Mutating a minibinder against an XRE family regulator

The target was an XRE family transcriptional regulator from Rhodospirillales: MSTTGDELLRAVNERMARLRLRQEDVAAACGCTQGHLSKVLKHKVKLARKTEVALRGWLGSADGSDGTDDAREARELVDRLVQGPAERRMQIMQLLRIIDGMAR

The starting design was an 82-residue minibinder: NEEEEEEEEFERDLIKLMRFLIKEVLKKKSEKEVVMMLISSLKKTKDKFLRKFIFRLIYIVAEESGEKEFFKLIERVFKENQ

Folding the sequences together gives this model.
Amino acid sequence: MSTTGDELLRAVNERMARLRLRQEDVAAACGCTQGHLSKVLKHKVKLARKTEVALRGWLGSADGSDGTDDAREARELVDRLVQGPAERRMQIMQLLRIIDGMAR
Amino acid sequence: NEEEEEEEEFERDLIKLMRFLIKEVLKKKSEKEVVMMLISSLKKTKDKFLRKFIFRLIYIVAEESGEKEFFKLIERVFKENQ
């Protein structure tokens, strides 16, 4: 069920245009140079497997509408933040309880 | 140094999360209500970490409400909680 390479590149171009992202920012997120990404997106070089995996990951992490993109980022932030020491995790949980109480 | 950079990245991540959550709360509550709740929490909390980030949350609410209203909102809430 994977997206083909051409469909992947089309989706990447569409997201960059929609969100007004610069190629260099996307390239940095994917671990390649802006020049390489530009050539890949213009179909001037073959889409390498490493680049394909990075772009699929980039699309998957921000896939969906603007509202769902924010919720996904928030879940990823929580996942990273709770990986620390138990004391820090407890402090984060107490802060989240304060915020949750306000939403009720 | 590496420890300072890691702490700064942690704080940036936490602030990003708090801003998202504040935006969600503000869909249901007014800025005044939220600031009043945060000030109440601040009065009950002695933990240095929690106090630091409760202050950050108040600042985030002010940013979301617009800078022209920032001082008015804070002054009103502090007067009402004296």

The site lay on the target's C-terminal helices, where Leu77, Leu81, Leu95, Ile98, Ile99 and Met102 formed a hydrophobic surface bordered by Asp70, Arg80, Arg88, Gln91 and Gln94. The binder covered it with its first three helices. All structures were computer models, and all effects on binding were predicted from them, not measured.

The first step changed the binder's phenylalanine 53, which rested against target Leu95, to leucine. The result was a better predicted binder and became the working design. Leu53 kept that contact, binder Leu14 moved from target Leu95 to Ile92, and binder Asp47 gained a hydrogen bond to target Gln91. The smaller side chain may have let the helices settle together.

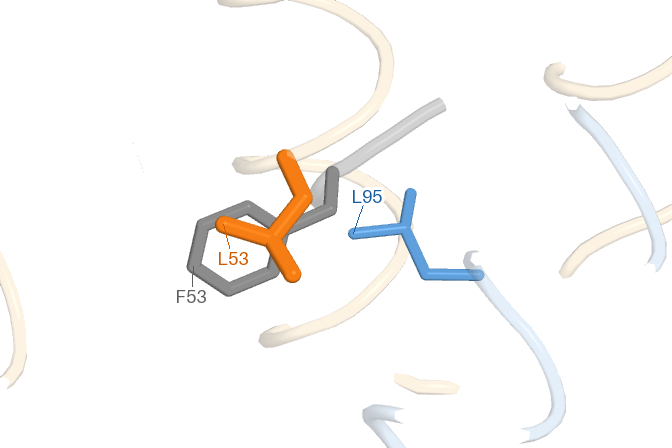
Phenylalanine 53 to leucine beside target Leu95, with the old side chain gray, the new one orange and the target's residues blue. These views use one predicted model apiece and draw its polar contacts as dashes; the text counts only contacts that most of the models share.

Step two combined arginine 12 to glutamine, aspartate 13 to glutamate, leucine 14 to glutamate and phenylalanine 49 to tyrosine. On the target, Asp13 had met Leu77, Leu81 and Arg80, Leu14 had met Leu81 and Ile92, and Phe49 had met Arg88 and Gln91. Arg12 had no stable partner. This was a far poorer predicted binder and was discarded. It could not be placed reliably on the target, possibly because Glu14 brought a charge to a hydrophobic patch.

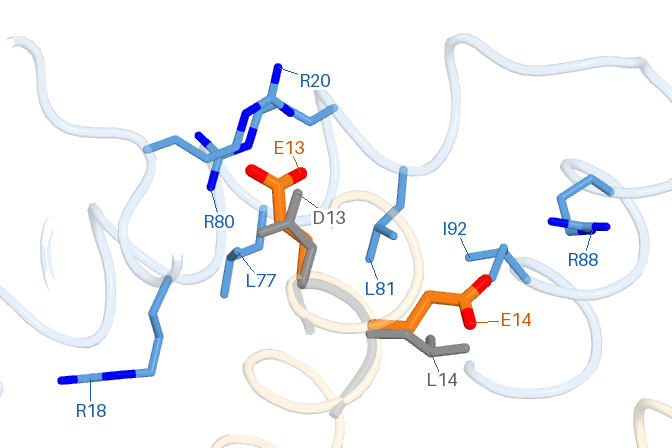
Aspartate 13 and leucine 14 to glutamate, overlaid on the earlier pose near target Leu77, Arg80, Leu81 and Ile92.

Next came phenylalanine 10 to tyrosine, phenylalanine 20 to isoleucine, lysine 28 to isoleucine and valine 77 to alanine. Phe10 had lain against target Leu81, Arg88 and Ile92, and Phe20 against Asp70 and Ala74. Lys28 had grazed target Ala103, while binder Val77 lay outside the interface. A better predicted binder emerged, and all four mutations were kept. In a shifted pose, Tyr10 left target Ile92 and hydrogen-bonded to Gln91, Ile20 added target Glu73, and Ile28 settled onto target Ala103. Binder Leu17 and Leu21 reached target Leu95 as binder Leu14 loosened. The new bond and the repacking may both have helped.

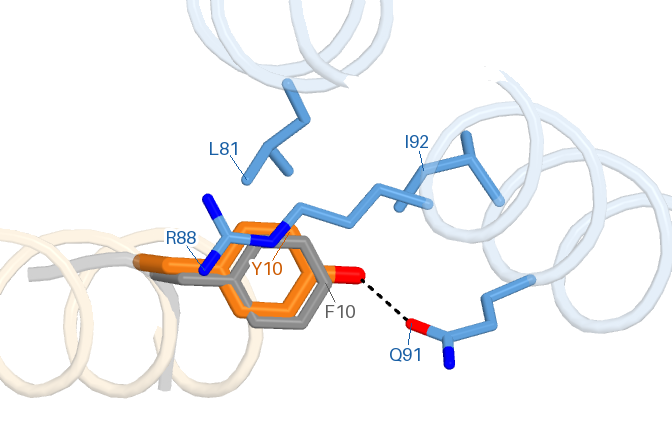
Phenylalanine 10 to tyrosine among target Leu81, Arg88, Gln91 and Ile92.

Step four changed leucine 21 to serine, isoleucine 28 to valine, lysine 29 to serine and leucine 53 to lysine. Both leucines had touched target Leu95, with Leu21 also reaching Ile99. Ile28 had covered target Ala103, and Lys29 had met target Met102 and the Arg104 backbone. The variant was dropped as a poorer predicted binder. Ser21 lost target Leu95, Val28 loosened, and Ser29 bonded to the target's Met102 backbone. Lys53 stayed against target Leu95, so the likely cost was surrounding that hydrophobic residue with polar groups.

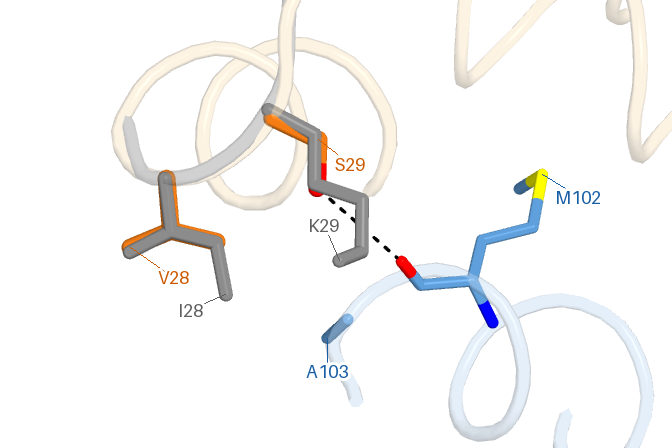
Lysine 29 to serine and isoleucine 28 to valine near target Met102 and Ala103.

Lysine 29 to tryptophan, leucine 38 to histidine and leucine 57 to asparagine followed. Lys29 and Leu38 had shared target Met102, and Leu57 had touched target Leu95. Together they made a much poorer predicted binder, which was set aside. No dependable pose emerged. Polar replacements for two leucines could have disturbed either the interface or the binder's own fold.

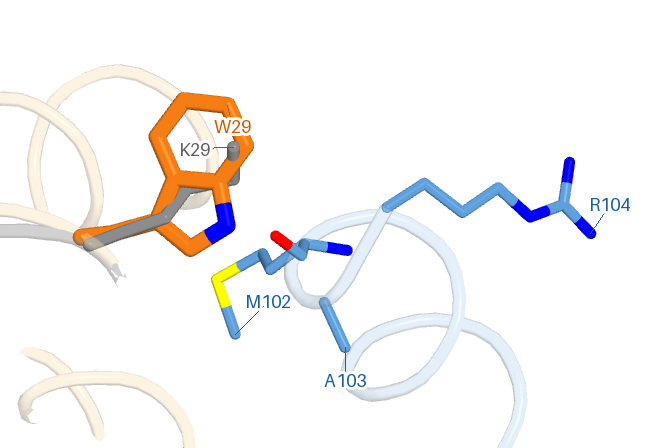
Lysine 29 to tryptophan, overlaid on the earlier pose near target Met102, Ala103 and Arg104.

Step six changed only phenylalanine 49, then beside target Gln91, to tyrosine. Predicted binding was essentially unchanged, and phenylalanine stayed. Tyr49 made the same contact, suggesting that its hydroxyl added little and had not caused the loss in step two.

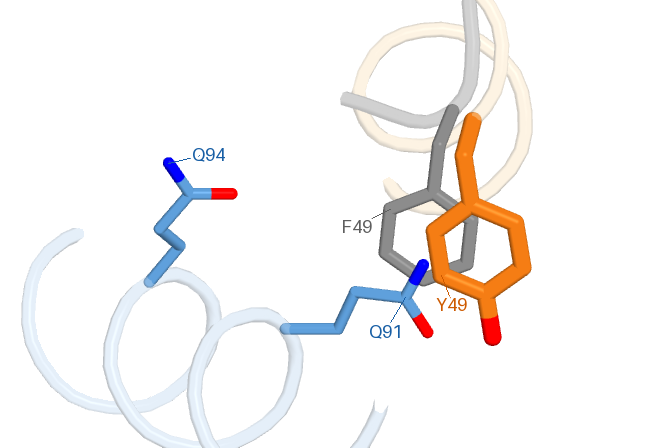
Phenylalanine 49 to tyrosine near target Gln91 and Gln94.

Step seven brought glutamate 7 to arginine, leucine 14 to alanine and isoleucine 20 to valine. Glu7 had brushed target Arg88, Leu14 had skimmed target Leu81, Ile92 and Leu95, and Ile20 had covered target Asp70, Glu73 and Ala74. The combination was a poorer predicted binder and was not kept. The pose shifted, Val20 held only target Asp70, and Arg7 sat near the equally positive target Arg88. Repulsion and thinner packing probably outweighed new hydrogen bonds from Tyr10 to the target backbone.

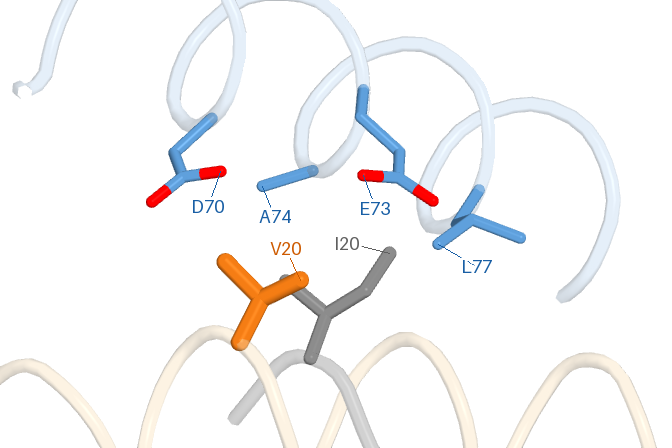
Isoleucine 20 to valine near target Asp70, Glu73, Ala74 and Leu77.

Step eight changed glutamate 5 to leucine, valine 34 to methionine and leucine 50 to lysine. Glu5 had lacked a lasting partner, Val34 had touched target Met102, and Leu50 had touched target Gln94 and Ile98. This better predicted binder became the working design. Leu5 remained free, Met34 kept target Met102, and Lys50 kept target Ile98. Target Gln94 now hydrogen-bonded to binder Asp47 and touched binder Leu53. That rearrangement may explain the gain, though no mutation was tested alone.

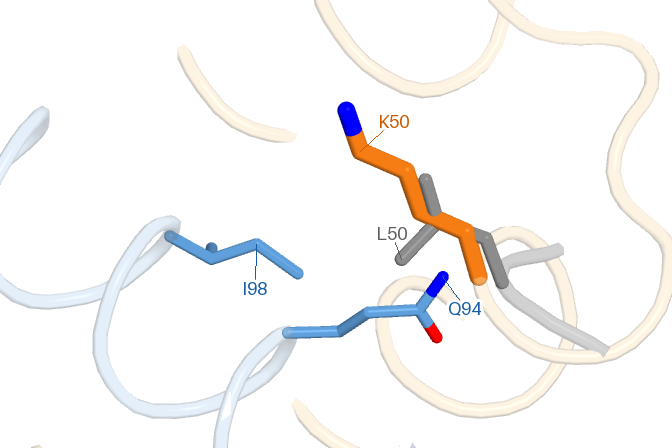
Leucine 50 to lysine beside target Gln94 and Ile98.

Then came leucine 17 to phenylalanine, isoleucine 20 to lysine and isoleucine 28 to tryptophan. Leu17 had nestled among target Ala74, Leu77, Val78, Leu81 and Leu95, with Ile20 by target Asp70 and Ile28 on target Ala103. The variant was a far poorer predicted binder and was rejected. Lys20 did form salt bridges with target Asp70 and Glu73, but Phe17 traded target Ala74 for Leu96, and Trp28 moved to the target's Leu21 and Trp58. The large rings may have fitted badly.

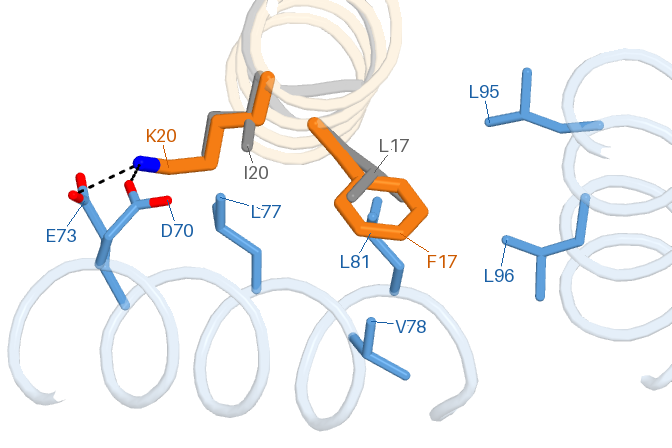
Leucine 17 to phenylalanine and isoleucine 20 to lysine near target Asp70, Glu73, Leu77, Leu81 and Leu95.

Step ten combined aspartate 13 to glutamate, lysine 16 to alanine, isoleucine 28 to valine and isoleucine 39 to valine. Asp13 had paired with target Arg80, Lys16 had touched target Leu77, Ile28 had touched target Ala103, and Ile39 had no regular contact. It proved a comparable predicted binder, so the working design stood. Ala16 loosened, but Glu13 and Val28 preserved their contacts, consistent with their similar chemistry. The tolerance of Glu13 further implicated Glu14 in step two.

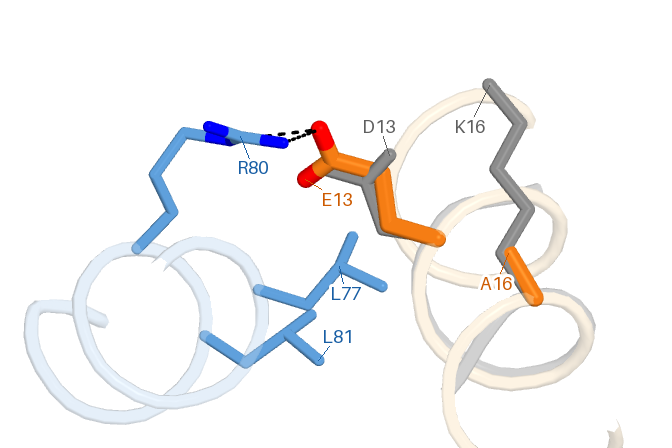
Aspartate 13 to glutamate and lysine 16 to alanine near target Leu77, Arg80 and Leu81.

Step eleven changed lysine 52, which had no lasting target contact, to methionine. Predicted binding was neither better nor poorer, and lysine stayed. Met52 also remained off the interface, and a new salt bridge between binder Lys16 and target Glu73 brought no evident benefit.

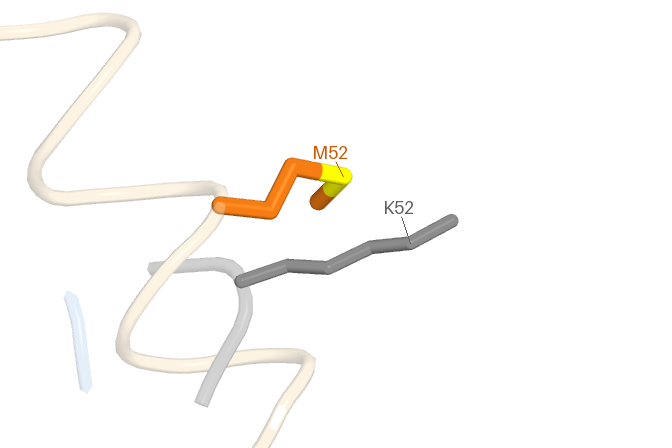
Lysine 52 to methionine, with no target residue close enough to draw.

Step twelve changed isoleucine 20 to methionine, at the position facing target Asp70, Glu73 and Ala74. This gave a poorer predicted binder, so isoleucine was retained. Met20 touched the same residues, and binder Lys16 again paired with target Glu73, so the contacts did not explain the loss. A stiffer, branched side chain may fit better here.

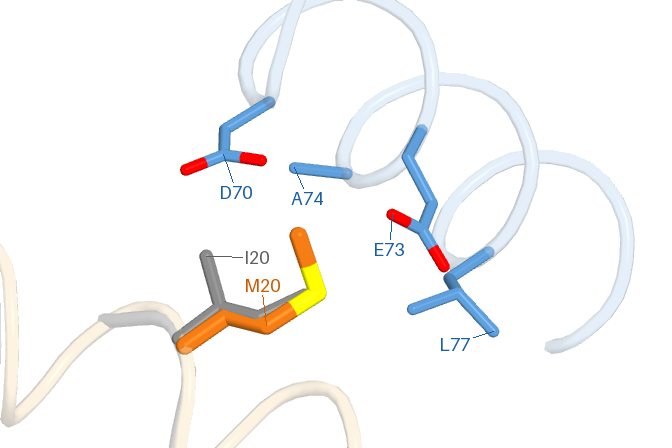
Isoleucine 20 to methionine near target Asp70, Glu73, Ala74 and Leu77.

Glutamate 6 to methionine, aspartate 47 to glutamate and arginine 56 to tyrosine came next. Glu6 had grazed target Arg88, Asp47 had hydrogen-bonded to target Gln94, and Arg56 had no stable partner. The outcome was a poorer predicted binder, which was dropped. All three positions kept their contact patterns, leaving the cause unclear.

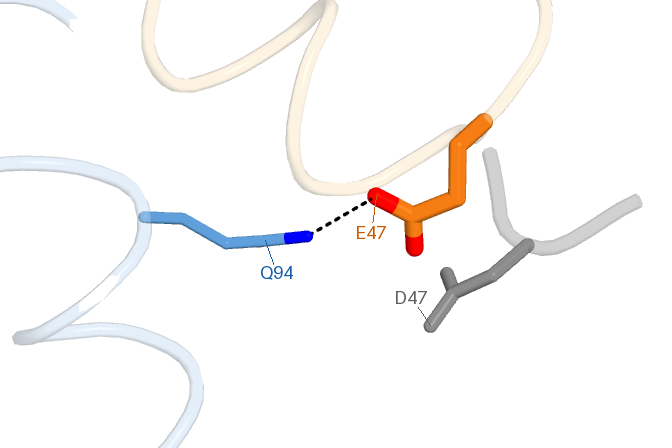
Aspartate 47 to glutamate beside target Gln94.

Step fourteen changed tyrosine 10 to histidine, leucine 14 to glutamine, leucine 17 to tyrosine and lysine 50 to arginine. The first three had clustered around target Leu81, with Tyr10 also bonding to Gln91, while Lys50 had rested on target Ile98. A much poorer predicted binder resulted and was discarded. The hydrogen bonds to target Gln91 and Gln94 vanished, although Arg50 held its contact. Tyr17 kept leucine's neighbors and added target Leu96, but placing a hydroxyl among them was probably costly.

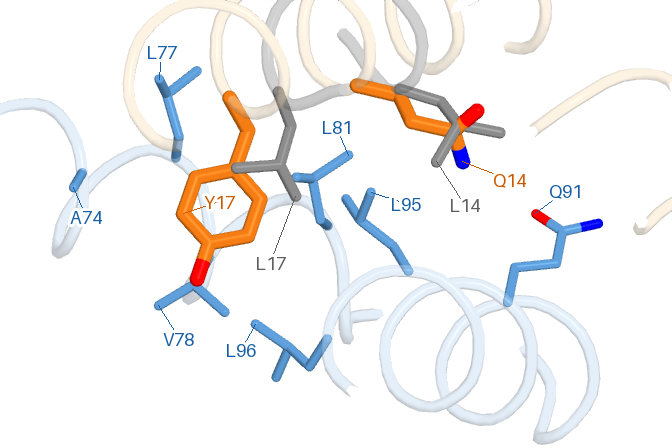
Leucine 17 to tyrosine and leucine 14 to glutamine near target Val78, Leu81, Gln91, Leu95 and Leu96.

Step fifteen brought lysine 23 to proline, aspartate 47 to glutamate and leucine 53 to tyrosine. Lys23 had formed a salt bridge with target Asp70, Asp47 had bonded to target Gln94, and Leu53 had touched target Gln94 and Leu95. This poorer predicted binder was not carried forward. Both polar links disappeared, and although Tyr53 held target Leu95, binder Leu17 and Leu21 lost it. Proline may have distorted the first helix, and a ring at 53 had already been disfavored in step one.

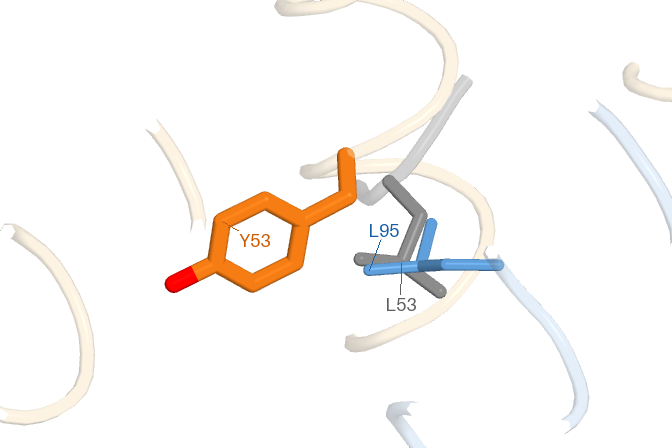
Leucine 53 to tyrosine beside target Leu95.

Step sixteen changed glutamate 2 to proline, glutamate 6 to serine and lysine 29 to arginine. Glu2 had no lasting contact, Glu6 had brushed target Arg88, and Lys29 had bonded to the target's Arg104 backbone. The variant was a better predicted binder and was adopted. Arg29 hydrogen-bonded to the backbones of both target Met102 and Arg104, as its broad guanidinium group allows. Pro2 and Ser6 gained nothing directly, but binder Glu4 reached target Pro85 and Arg88, and binder Leu5 met target Arg80. Either region could have supplied the gain.

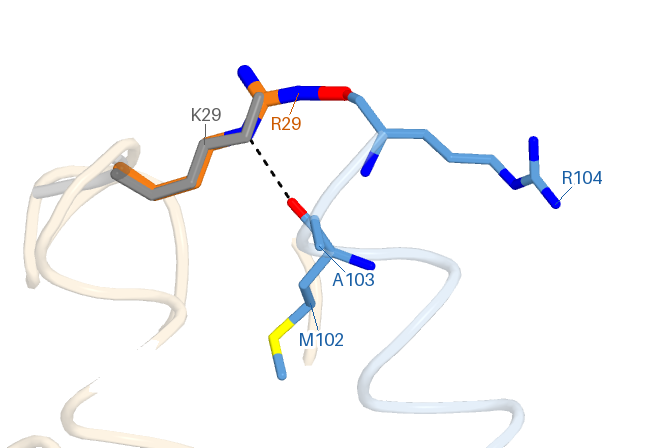
Lysine 29 to arginine near target Met102, Ala103 and Arg104.

That design, carrying the mutations from steps one, three, eight and sixteen, was the best overall and a far better predicted binder than the start: NPEELSEEEYERDLIKLMRILIKEVLKIRSEKEMVMMLISSLKKTKDKFKRKLIFRLIYIVAEESGEKEFFKLIERAFKENQ

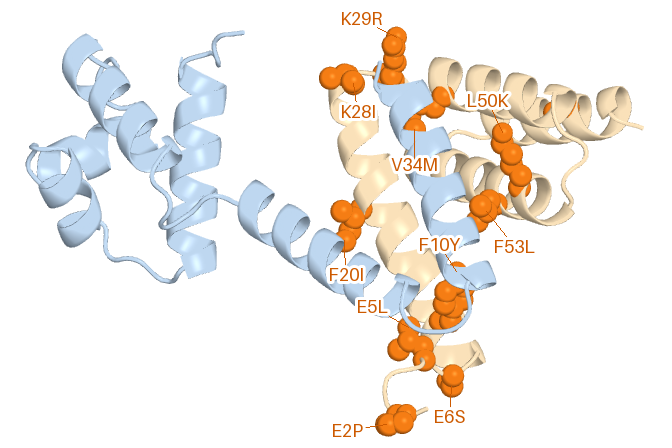
The final complex, with the target pale blue, the binder pale orange and side chains that differ from the start as orange spheres.

The predictions favored an aliphatic center, with binder Leu17, Leu21, Leu53 and Leu57 around target Leu95, and binder Met34, Met37 and Leu38 around target Met102. Isoleucine suited binder position 20. Around the edge, the favored design offered matched polar partners: Glu4 and Glu7 for target Arg88, Tyr10 for target Gln91, an acid at 13 for target Arg80, Lys23 for target Asp70, Asp47 for target Gln94, and Arg29 for the target's terminal backbone.

The predictions disfavored variants with rings at binder positions 17 or 53, polar replacements for the leucines at 14, 21, 38, 53 or 57, a positive charge facing target Arg88, or proline within the first helix. Most of those mutations came in groups, so their individual costs remained inferences.